# Replacements in an antibody Fv against a VRR-NUC domain-containing protein

The target is a VRR-NUC domain-containing protein from Bacteroidota.

Target sequence (residues cited without a prefix): MKSLEGKLQTECFKWFRYAYPKYKKLFYAIPNGGSRNKIEAKNLKLQGVVPGVSDTCLAVPRNGYHGLYIEFKYGKNDLSDDQEEFLDEVKKQGYATAVVWTFDEFEKVITEYLK

Starting Fv (heavy chain H: and light chain L:, each numbered sequentially): VH: QVQLTESGPGLVAPSQSLSITCTVSGFSLIDNLIHWVRQPPGKGLEWLVVIFVGGNALYNSALKSRLSISKDNSKSQVFLKMNSLQTDDTAMYYCAREPQLEYWGQGTTLTVSS VL: DIELTQSPATLSVTPGDSVSLSCRASQSVGRQLHWYQQKSHESPRLLIKYVTKSLSGIPSRFSGSGSGTDFTLSINSVETEDFGMYFCQQALFTPFTFGGGTKLEIK

Computed backbone of the complex, before any changes:
Amino acid sequence: MKSLEGKLQTECFKWFRYAYPKYKKLFYAIPNGGSRNKIEAKNLKLQGVVPGVSDTCLAVPRNGYHGLYIEFKYGKNDLSDDQEEFLDEVKKQGYATAVVWTFDEFEKVITEYLK
Amino acid sequence: QVQLTESGPGLVAPSQSLSITCTVSGFSLIDNLIHWVRQPPGKGLEWLVVIFVGGNALYNSALKSRLSISKDNSKSQVFLKMNSLQTDDTAMYYCAREPQLEYWGQGTTLTVSS
Amino acid sequence: DIELTQSPATLSVTPGDSVSLSCRASQSVGRQLHWYQQKSHESPRLLIKYVTKSLSGIPSRFSGSGSGTDFTLSINSVETEDFGMYFCQQALFTPFTFGGGTKLEIK
């Protein structure tokens, strides 16, 4: 059974691919850790997995931004310190950032960013 | 210690140009982004512009045709220029630093008057 | 542009009262909403970021809540040092608009 946060992310991707098919390869998930065993987890870290990197990136420049990073949350879950730090760092580099708890929030973020 | 200090001309006639400088210390413009925000007397805050670490900028669209921003990293200075000044550009002008505008200068007053 | 409407415009209270200040956005800003305090003749001071996260040194009597379009700054047991202006700001998309402010003043 997928987590509630993972279920939200799945629904958002389904909608995005329907609403913006020409960008479907440019909106992608960034899997941050989670491994079946210690060797695989260590290899991912050595291969450059960084704590706090946002769940998703839209690699489409708009409105002077280089792209958009989106962090998904569910219920009462909030940004970790690592997640907040990452958002602050990419914002310095000219990326838009968003944190969304619901599909409606995600839809409005995407439609406003891509208008 | 993080510090931002604005400096500008104080009084300017209508139709002229504003140039104000934000001088920073305690941090580097190579690693930090700067916003400009203004506040007309007795009124609220109006966001103007952000300059990113790479030097690109995003402007308030209502003012974009009259604003430009630049910086000199080696001098620790950010420069705001506004053309075609009008009396309603009279305000306190602040520079502020991310994250989330935690650090502000004390501001510099601009009066646009004949 | 995303418009932020703060209410009430002025809130007159006695020290010790608990108050709530409202900020309403014309469209969803998710959690990209910050609160500032501005005392007379001072620069704005960031109080709360991302709706609920207090900065270091902010008294625990300040708290934030809300999401999407409706946000609240709560002050439990107002102290004399709390009087001044309060602004919300959305930081989702440019222009990063501020609300018109709520003046918290002594009754």

All structures and binding outcomes here are computed predictions, not experimental measurements.

(1) With phenylalanine in place of H:Leu58, tyrosine in place of L:Lys53 and valine in place of L:Leu92, predicted binding is much weaker than for the starting design, which remains the running best. Originally, H:Leu58 rests against Gly64 and Tyr65, and L:Leu92 against Ala98 and Val109. L:Lys53 hydrogen-bonds to the Leu79 backbone and makes a salt bridge with Glu84 that tyrosine cannot reproduce. That loss may contribute, but the candidate cannot be placed reliably on the target.

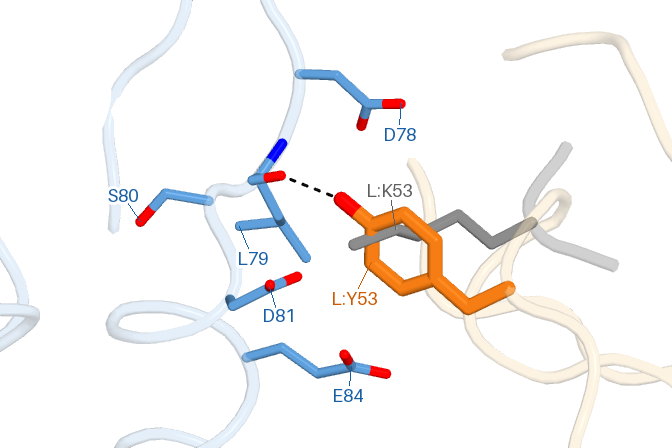
Tyrosine (orange) in place of L:Lys53 (gray), with target residues in blue, including Leu79, Asp81 and Glu84. Throughout, dashed lines are the polar contacts of just the one model drawn; the text follows the consensus of the predictions, so the two can differ.

(2) Histidine in place of both H:Phe52 and H:Asn56, with tyrosine in place of L:Gly30, greatly weakens predicted binding. The new contacts are too uncertain to interpret. Polar histidine may substitute poorly for phenylalanine against Lys91 and Gly94; the other two original residues only graze the target.

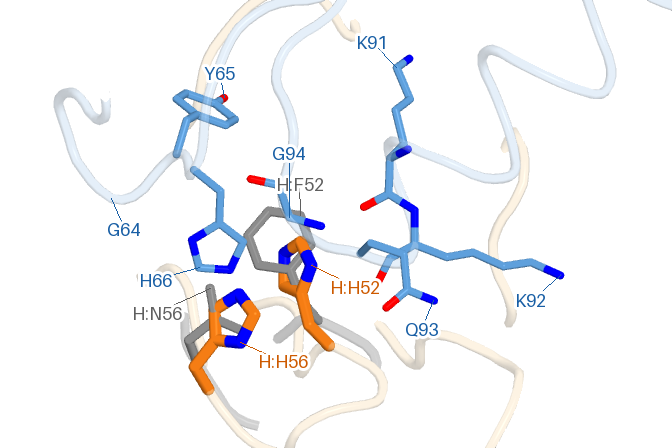
Histidines in place of H:Phe52 and H:Asn56, with Gly64, His66, Lys91 and Gly94.

(3) Glutamate in place of H:Asp31 and tyrosine in place of L:Phe93 leave predicted binding essentially unchanged, and neither is kept. H:Glu31 preserves a hydrogen bond to Lys92 made through the binder's backbone. L:Tyr93 still lies against Glu112 but no longer Tyr113, while L:Gln32 gains a hydrogen bond to the Val99 backbone.

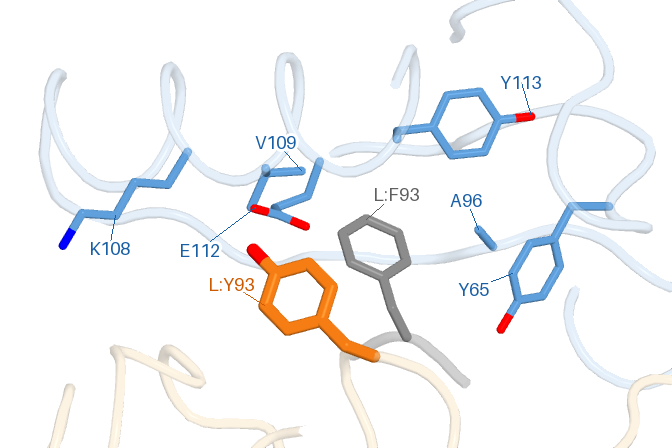
Tyrosine in place of L:Phe93, with Tyr65, Glu112 and Tyr113.

(4) Given tyrosine in place of L:Gln27, arginine in place of L:Gly30 and phenylalanine in place of L:Tyr50, predicted binding is far weaker. In the running best, L:Gln27 hydrogen-bonds to Glu112, L:Gly30 brushes Val99 and Glu105, and L:Tyr50 lies against Leu79 and Glu84. No dependable complex emerges, leaving the cause unresolved.

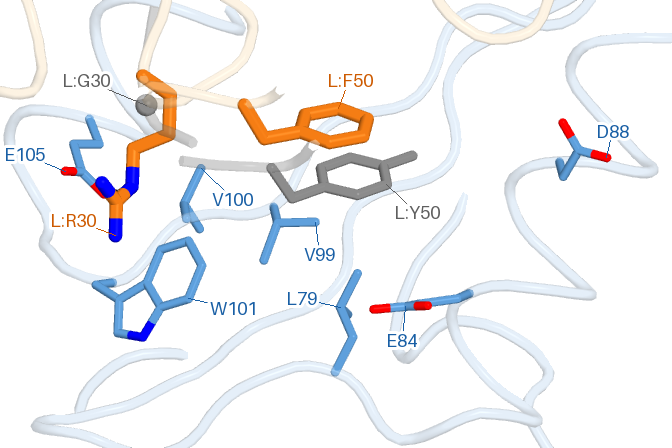
Arginine in place of L:Gly30 and phenylalanine in place of L:Tyr50, with Leu79, Glu84, Val99 and Glu105.

(5) This candidate has glutamine in place of H:Gly54, valine in place of L:Gly30, glycine in place of L:Ala91 and alanine in place of L:Thr94. Predicted binding is stronger, and it becomes the running best. In CDR-L1, valine packs against Glu105, which glycine hardly reaches; in CDR-L3, the L:Ala94 backbone gains a hydrogen bond to Tyr65. These gains plausibly outweigh a lost salt bridge between L:Arg31 and Asp78. H:Gln54 only skims Gln93, and L:Gly91 makes no consistent contact.

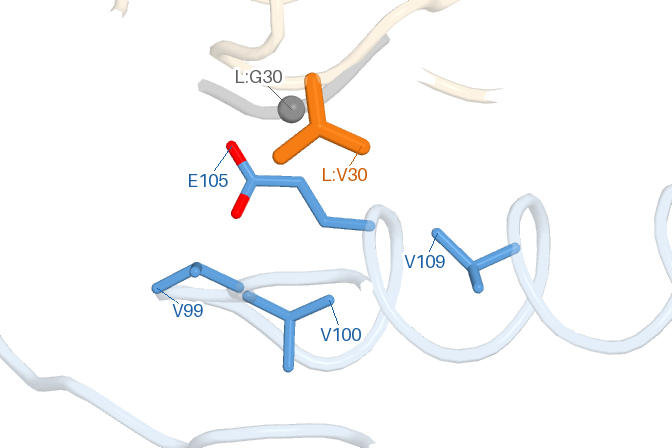
Valine in place of L:Gly30, with Val99, Glu105 and Val109.

(6) Alanine in place of H:Pro99, arginine in place of L:Lys49, asparagine in place of L:Phe93 and valine in place of L:Phe96 make predicted binding much weaker. The L:Phe93 ring contacts Tyr65, Ala96, Glu112 and Tyr113, whereas asparagine only hydrogen-bonds to Glu112. Uncovering this largely hydrophobic patch is a likely cost, as is losing the bond between L:Ala94 and Tyr65. L:Arg49 retains the Glu84 salt bridge, and the other replaced positions make little contact before or after.

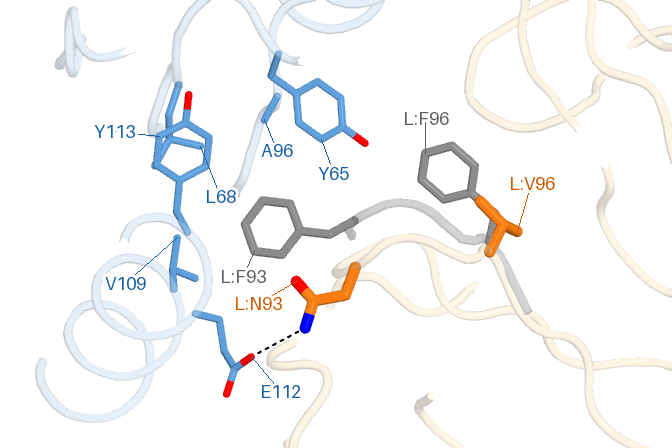
Asparagine in place of L:Phe93 and valine in place of L:Phe96, with Tyr65, Ala96, Glu112 and Tyr113.

(7) With methionine in place of H:Asp31, tyrosine in place of H:Glu98, leucine in place of L:Arg31 and isoleucine in place of L:Phe96, predicted binding is weaker. The H:Glu98 salt bridge to Lys91 and the H:Asp31 backbone bond to Lys92 disappear. Leucine reaches Val99 as well as Trp101, and hydrogen bonds form elsewhere, but these apparently do not compensate for removing acids near the lysines.

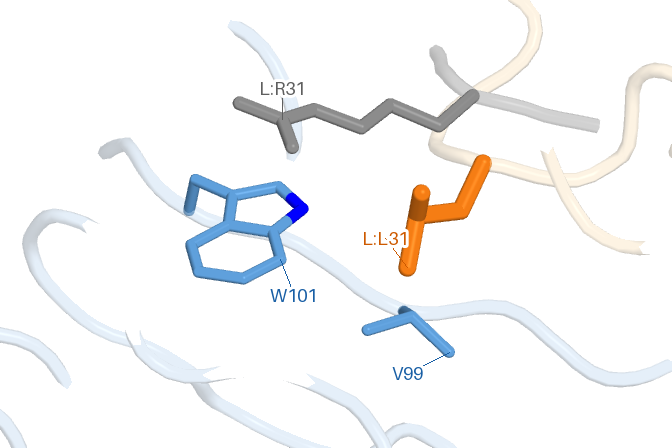
Leucine in place of L:Arg31, with Val99 and Trp101.

(8) Aspartate in place of H:Leu33, tryptophan in place of H:Val53 and valine in place of L:Phe93 sharply weaken predicted binding. Both original heavy-chain residues pack against Lys92, and H:Val53 also bonds to it backbone to backbone. Added charge and bulk there, or loss of the L:Phe93 ring, could spoil the fit, but the modelled arrangement is too uncertain to tell.

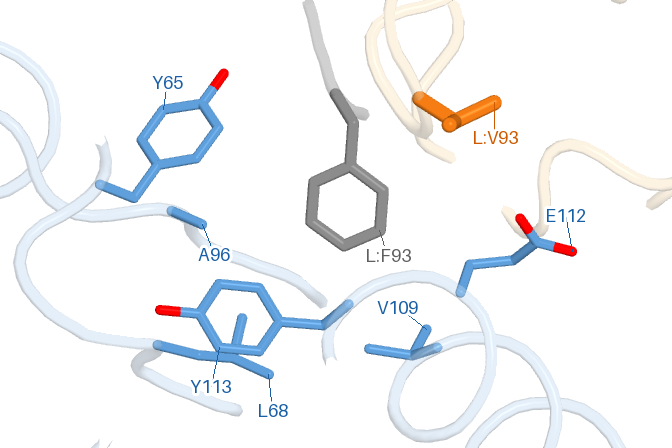
Valine in place of L:Phe93, with Tyr65, Ala96, Glu112 and Tyr113.

(9) For isoleucine in place of H:Leu33, tyrosine in place of H:Phe52 and glycine in place of L:Ser28, predicted binding is about the same, and the running best stands. Both heavy-chain replacements preserve the earlier packing and now span Lys91 and Lys92, suggesting that similar side chains are tolerated. Glycine, like serine, scarcely meets Lys108.

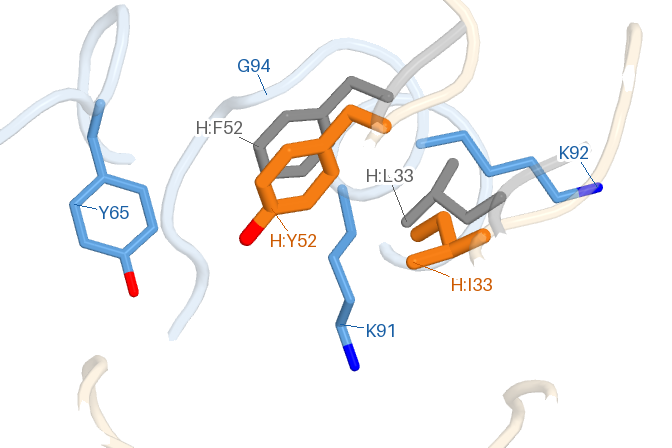
Tyrosine in place of H:Phe52 and isoleucine in place of H:Leu33, with Lys91, Lys92 and Gly94.

(10) Aspartate in place of both H:Asn32 and H:Glu98, with glutamate in place of L:Gln32, strengthens predicted binding, and all three are carried forward. In CDR-H1, H:Asp32 turns a marginal contact with Lys92 into packing and a salt bridge. The shorter H:Asp98 loses its bridge to Lys91, but L:Glu32 supplies one, and H:Pro99 settles against Asp88 and Lys91. Giving each lysine an acidic partner probably helps, although no replacement is tested alone.

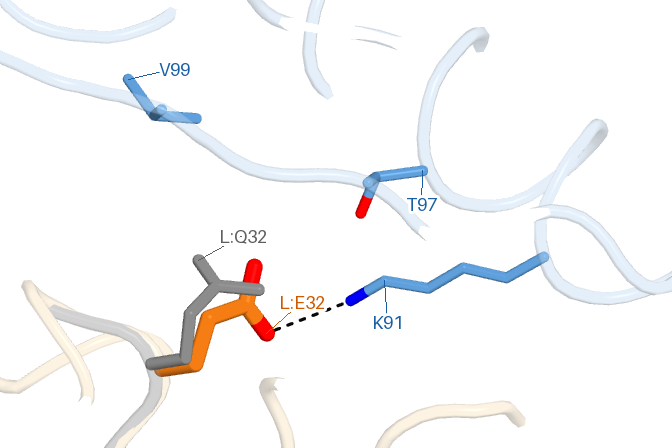
Glutamate in place of L:Gln32, with Lys91, Thr97 and Val99.

(11) With glutamine in place of H:Phe52 and asparagine in place of H:Leu58, both in CDR-H2, predicted binding is weaker. Glutamine keeps the Gly94 contact but leaves Lys91 and Lys92. Asparagine trades packing against Gly64 and Tyr65 for a hydrogen bond to the Asn63 backbone. Nonpolar coverage seems more valuable here, though L:Lys53 also loses a salt bridge with Asp81.

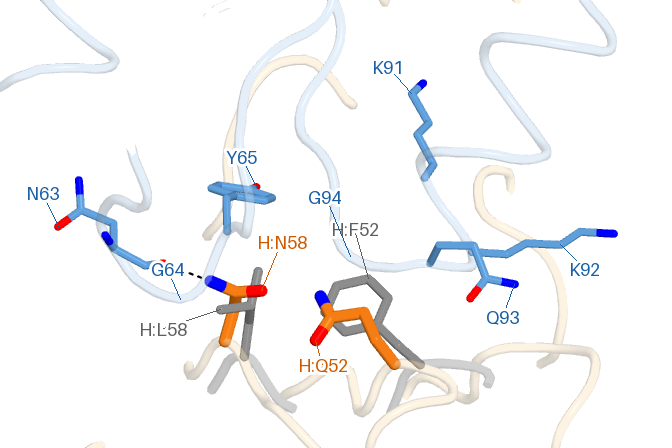
Glutamine in place of H:Phe52 and asparagine in place of H:Leu58, with Asn63, Tyr65, Lys92 and Gly94.

(12) This candidate has glycine in place of both H:Asp31 and H:Leu33, asparagine in place of H:Asp32 and serine in place of L:Ala94. Predicted binding weakens. Lys92 loses the aspartate's salt bridge and the leucine's packing, a likelier cause than the serine, which preserves the backbone bond to Tyr65.

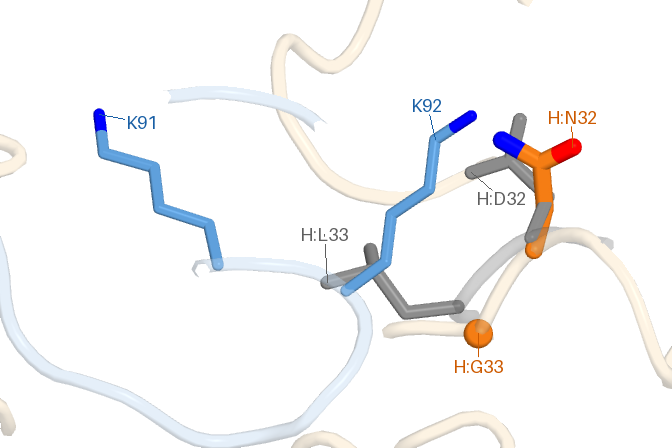
Asparagine in place of H:Asp32 and glycine in place of H:Leu33, with Lys91 and Lys92.

(13) Aspartate in place of H:Gln54 and lysine in place of H:Glu102 give stronger predicted binding and a new running best. Where glutamine only brushes Gln93, aspartate hydrogen-bonds to His66, and nearby H:Asn56 gains a bond to the Gly64 backbone. Securing this target loop may outweigh the lost contact between H:Phe52 and Lys91. Neither H:Glu102 nor H:Lys102 consistently touches the target, though an indirect effect is possible.

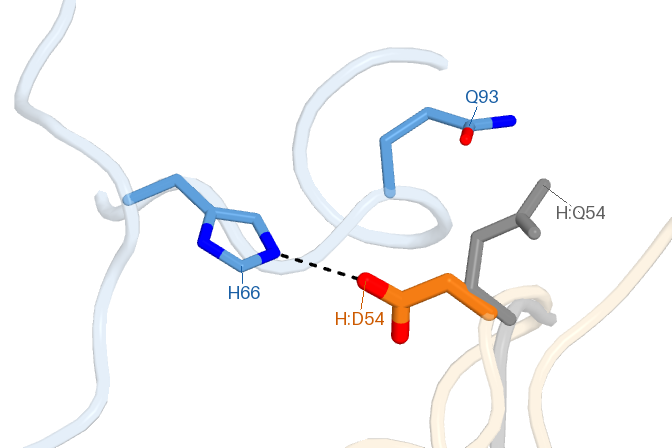
Aspartate in place of H:Gln54, with His66 and Gln93.

(14) With tryptophan in place of H:Pro99 and tyrosine in place of L:Val30, predicted binding is far weaker. The CDR-H3 proline fits against Asp88, Lys91 and Lys92, whereas tryptophan retains only Lys91. Tyrosine adds Val109 packing and a hydrogen bond to the Glu105 backbone, but H:Phe52 loses Lys92, L:Gln27 loses Glu112 and L:Phe93 loses Ala96. The larger rings may displace the surrounding interface.

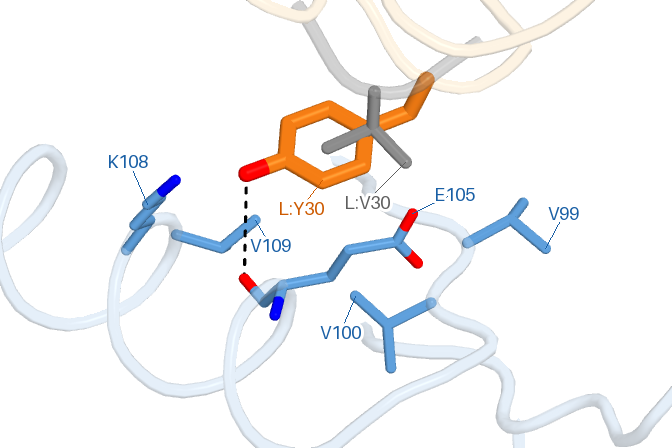
Tyrosine in place of L:Val30, with Val99, Glu105 and Val109.

(15) Glutamine in place of H:Leu33 and histidine in place of both H:Leu58 and L:Lys49 greatly weaken predicted binding. Glutamine exchanges Lys92 packing for a hydrogen bond to the Lys91 backbone, and the framework lysine's salt bridge with Glu84 becomes a hydrogen bond. Either exchange could be costly, while H:His58 retains the contacts with Gly64 and Tyr65.

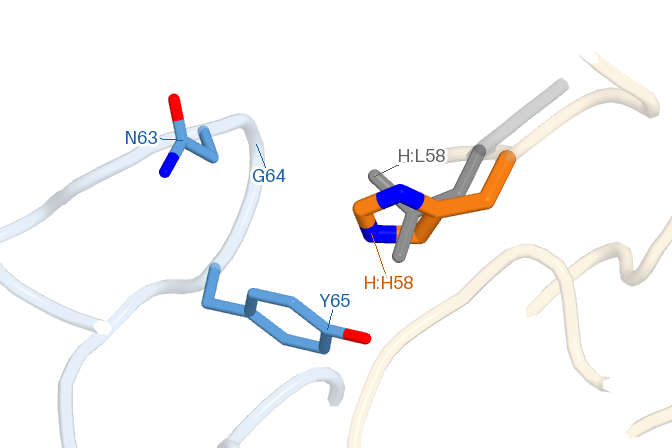
Histidine in place of H:Leu58, with Asn63, Gly64 and Tyr65.

(16) For proline in place of H:Val53, threonine in place of H:Leu58 and asparagine in place of L:Tyr50, predicted binding is much weaker. Proline, which lacks an amide hydrogen, loses the backbone bond with Lys92 and the Gln93 contact. Threonine leaves Gly64 and Tyr65 to bond with the Asn63 backbone. L:Tyr50 lies against Glu84 and hydrogen-bonds to Asp88 and Lys91, whereas asparagine merely grazes Glu84. Each change may contribute.

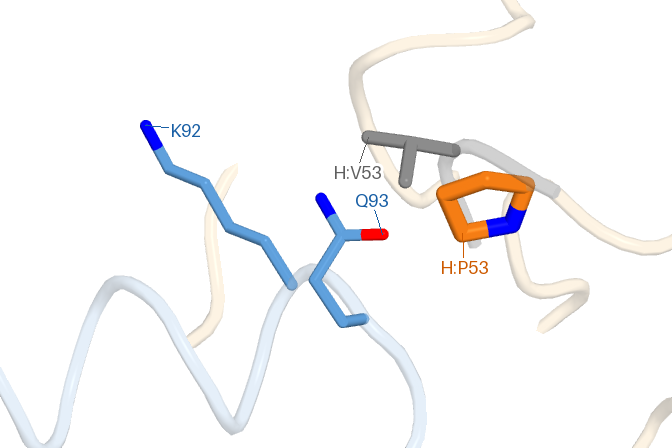
Proline in place of H:Val53, with Lys92 and Gln93.

The best design overall is candidate 13, which also carries the replacements of candidates 5 and 10. Its interface is modelled with confidence, and predicted binding is much stronger than at the start.

Final Fv: VH: QVQLTESGPGLVAPSQSLSITCTVSGFSLIDDLIHWVRQPPGKGLEWLVVIFVDGNALYNSALKSRLSISKDNSKSQVFLKMNSLQTDDTAMYYCARDPQLKYWGQGTTLTVSS VL: DIELTQSPATLSVTPGDSVSLSCRASQSVVRELHWYQQKSHESPRLLIKYVTKSLSGIPSRFSGSGSGTDFTLSINSVETEDFGMYFCQQGLFAPFTFGGGTKLEIK

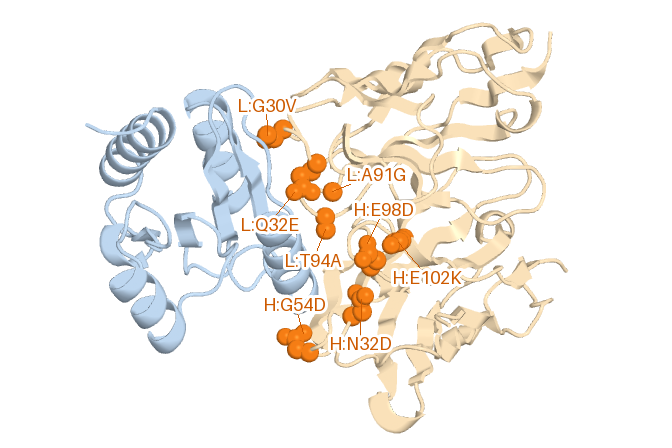
The final complex, with the target pale blue, the binder pale orange and side chains that differ from the start as orange spheres.

Because replacements come in groups, preferences at single positions are inferences. The predictions favor complementary charges along the target's helical stretch from Asp81 to Lys92: acids at H:32 and L:32 for Lys92 and Lys91, and lysines at L:49 and L:53 for Glu84 and Asp81. Around the target's lysines they favor aliphatic residues at H:33 and H:53, an aromatic ring at H:52, compact proline at H:99 and hydrogen-bonding tyrosine at L:50. The loop from Gly64 to His66 suits aspartate at H:54, asparagine at H:56, leucine at H:58 and a small residue at L:94. A ring at L:93 covers the neighbouring hydrophobic patch, and valine at L:30 meets Glu105. The predictions disfavor bulky residues at L:30 or H:99, proline or tryptophan at H:53, removing acids near Lys91 and Lys92 without supplying others, and trading broad nonpolar packing for an isolated hydrogen bond.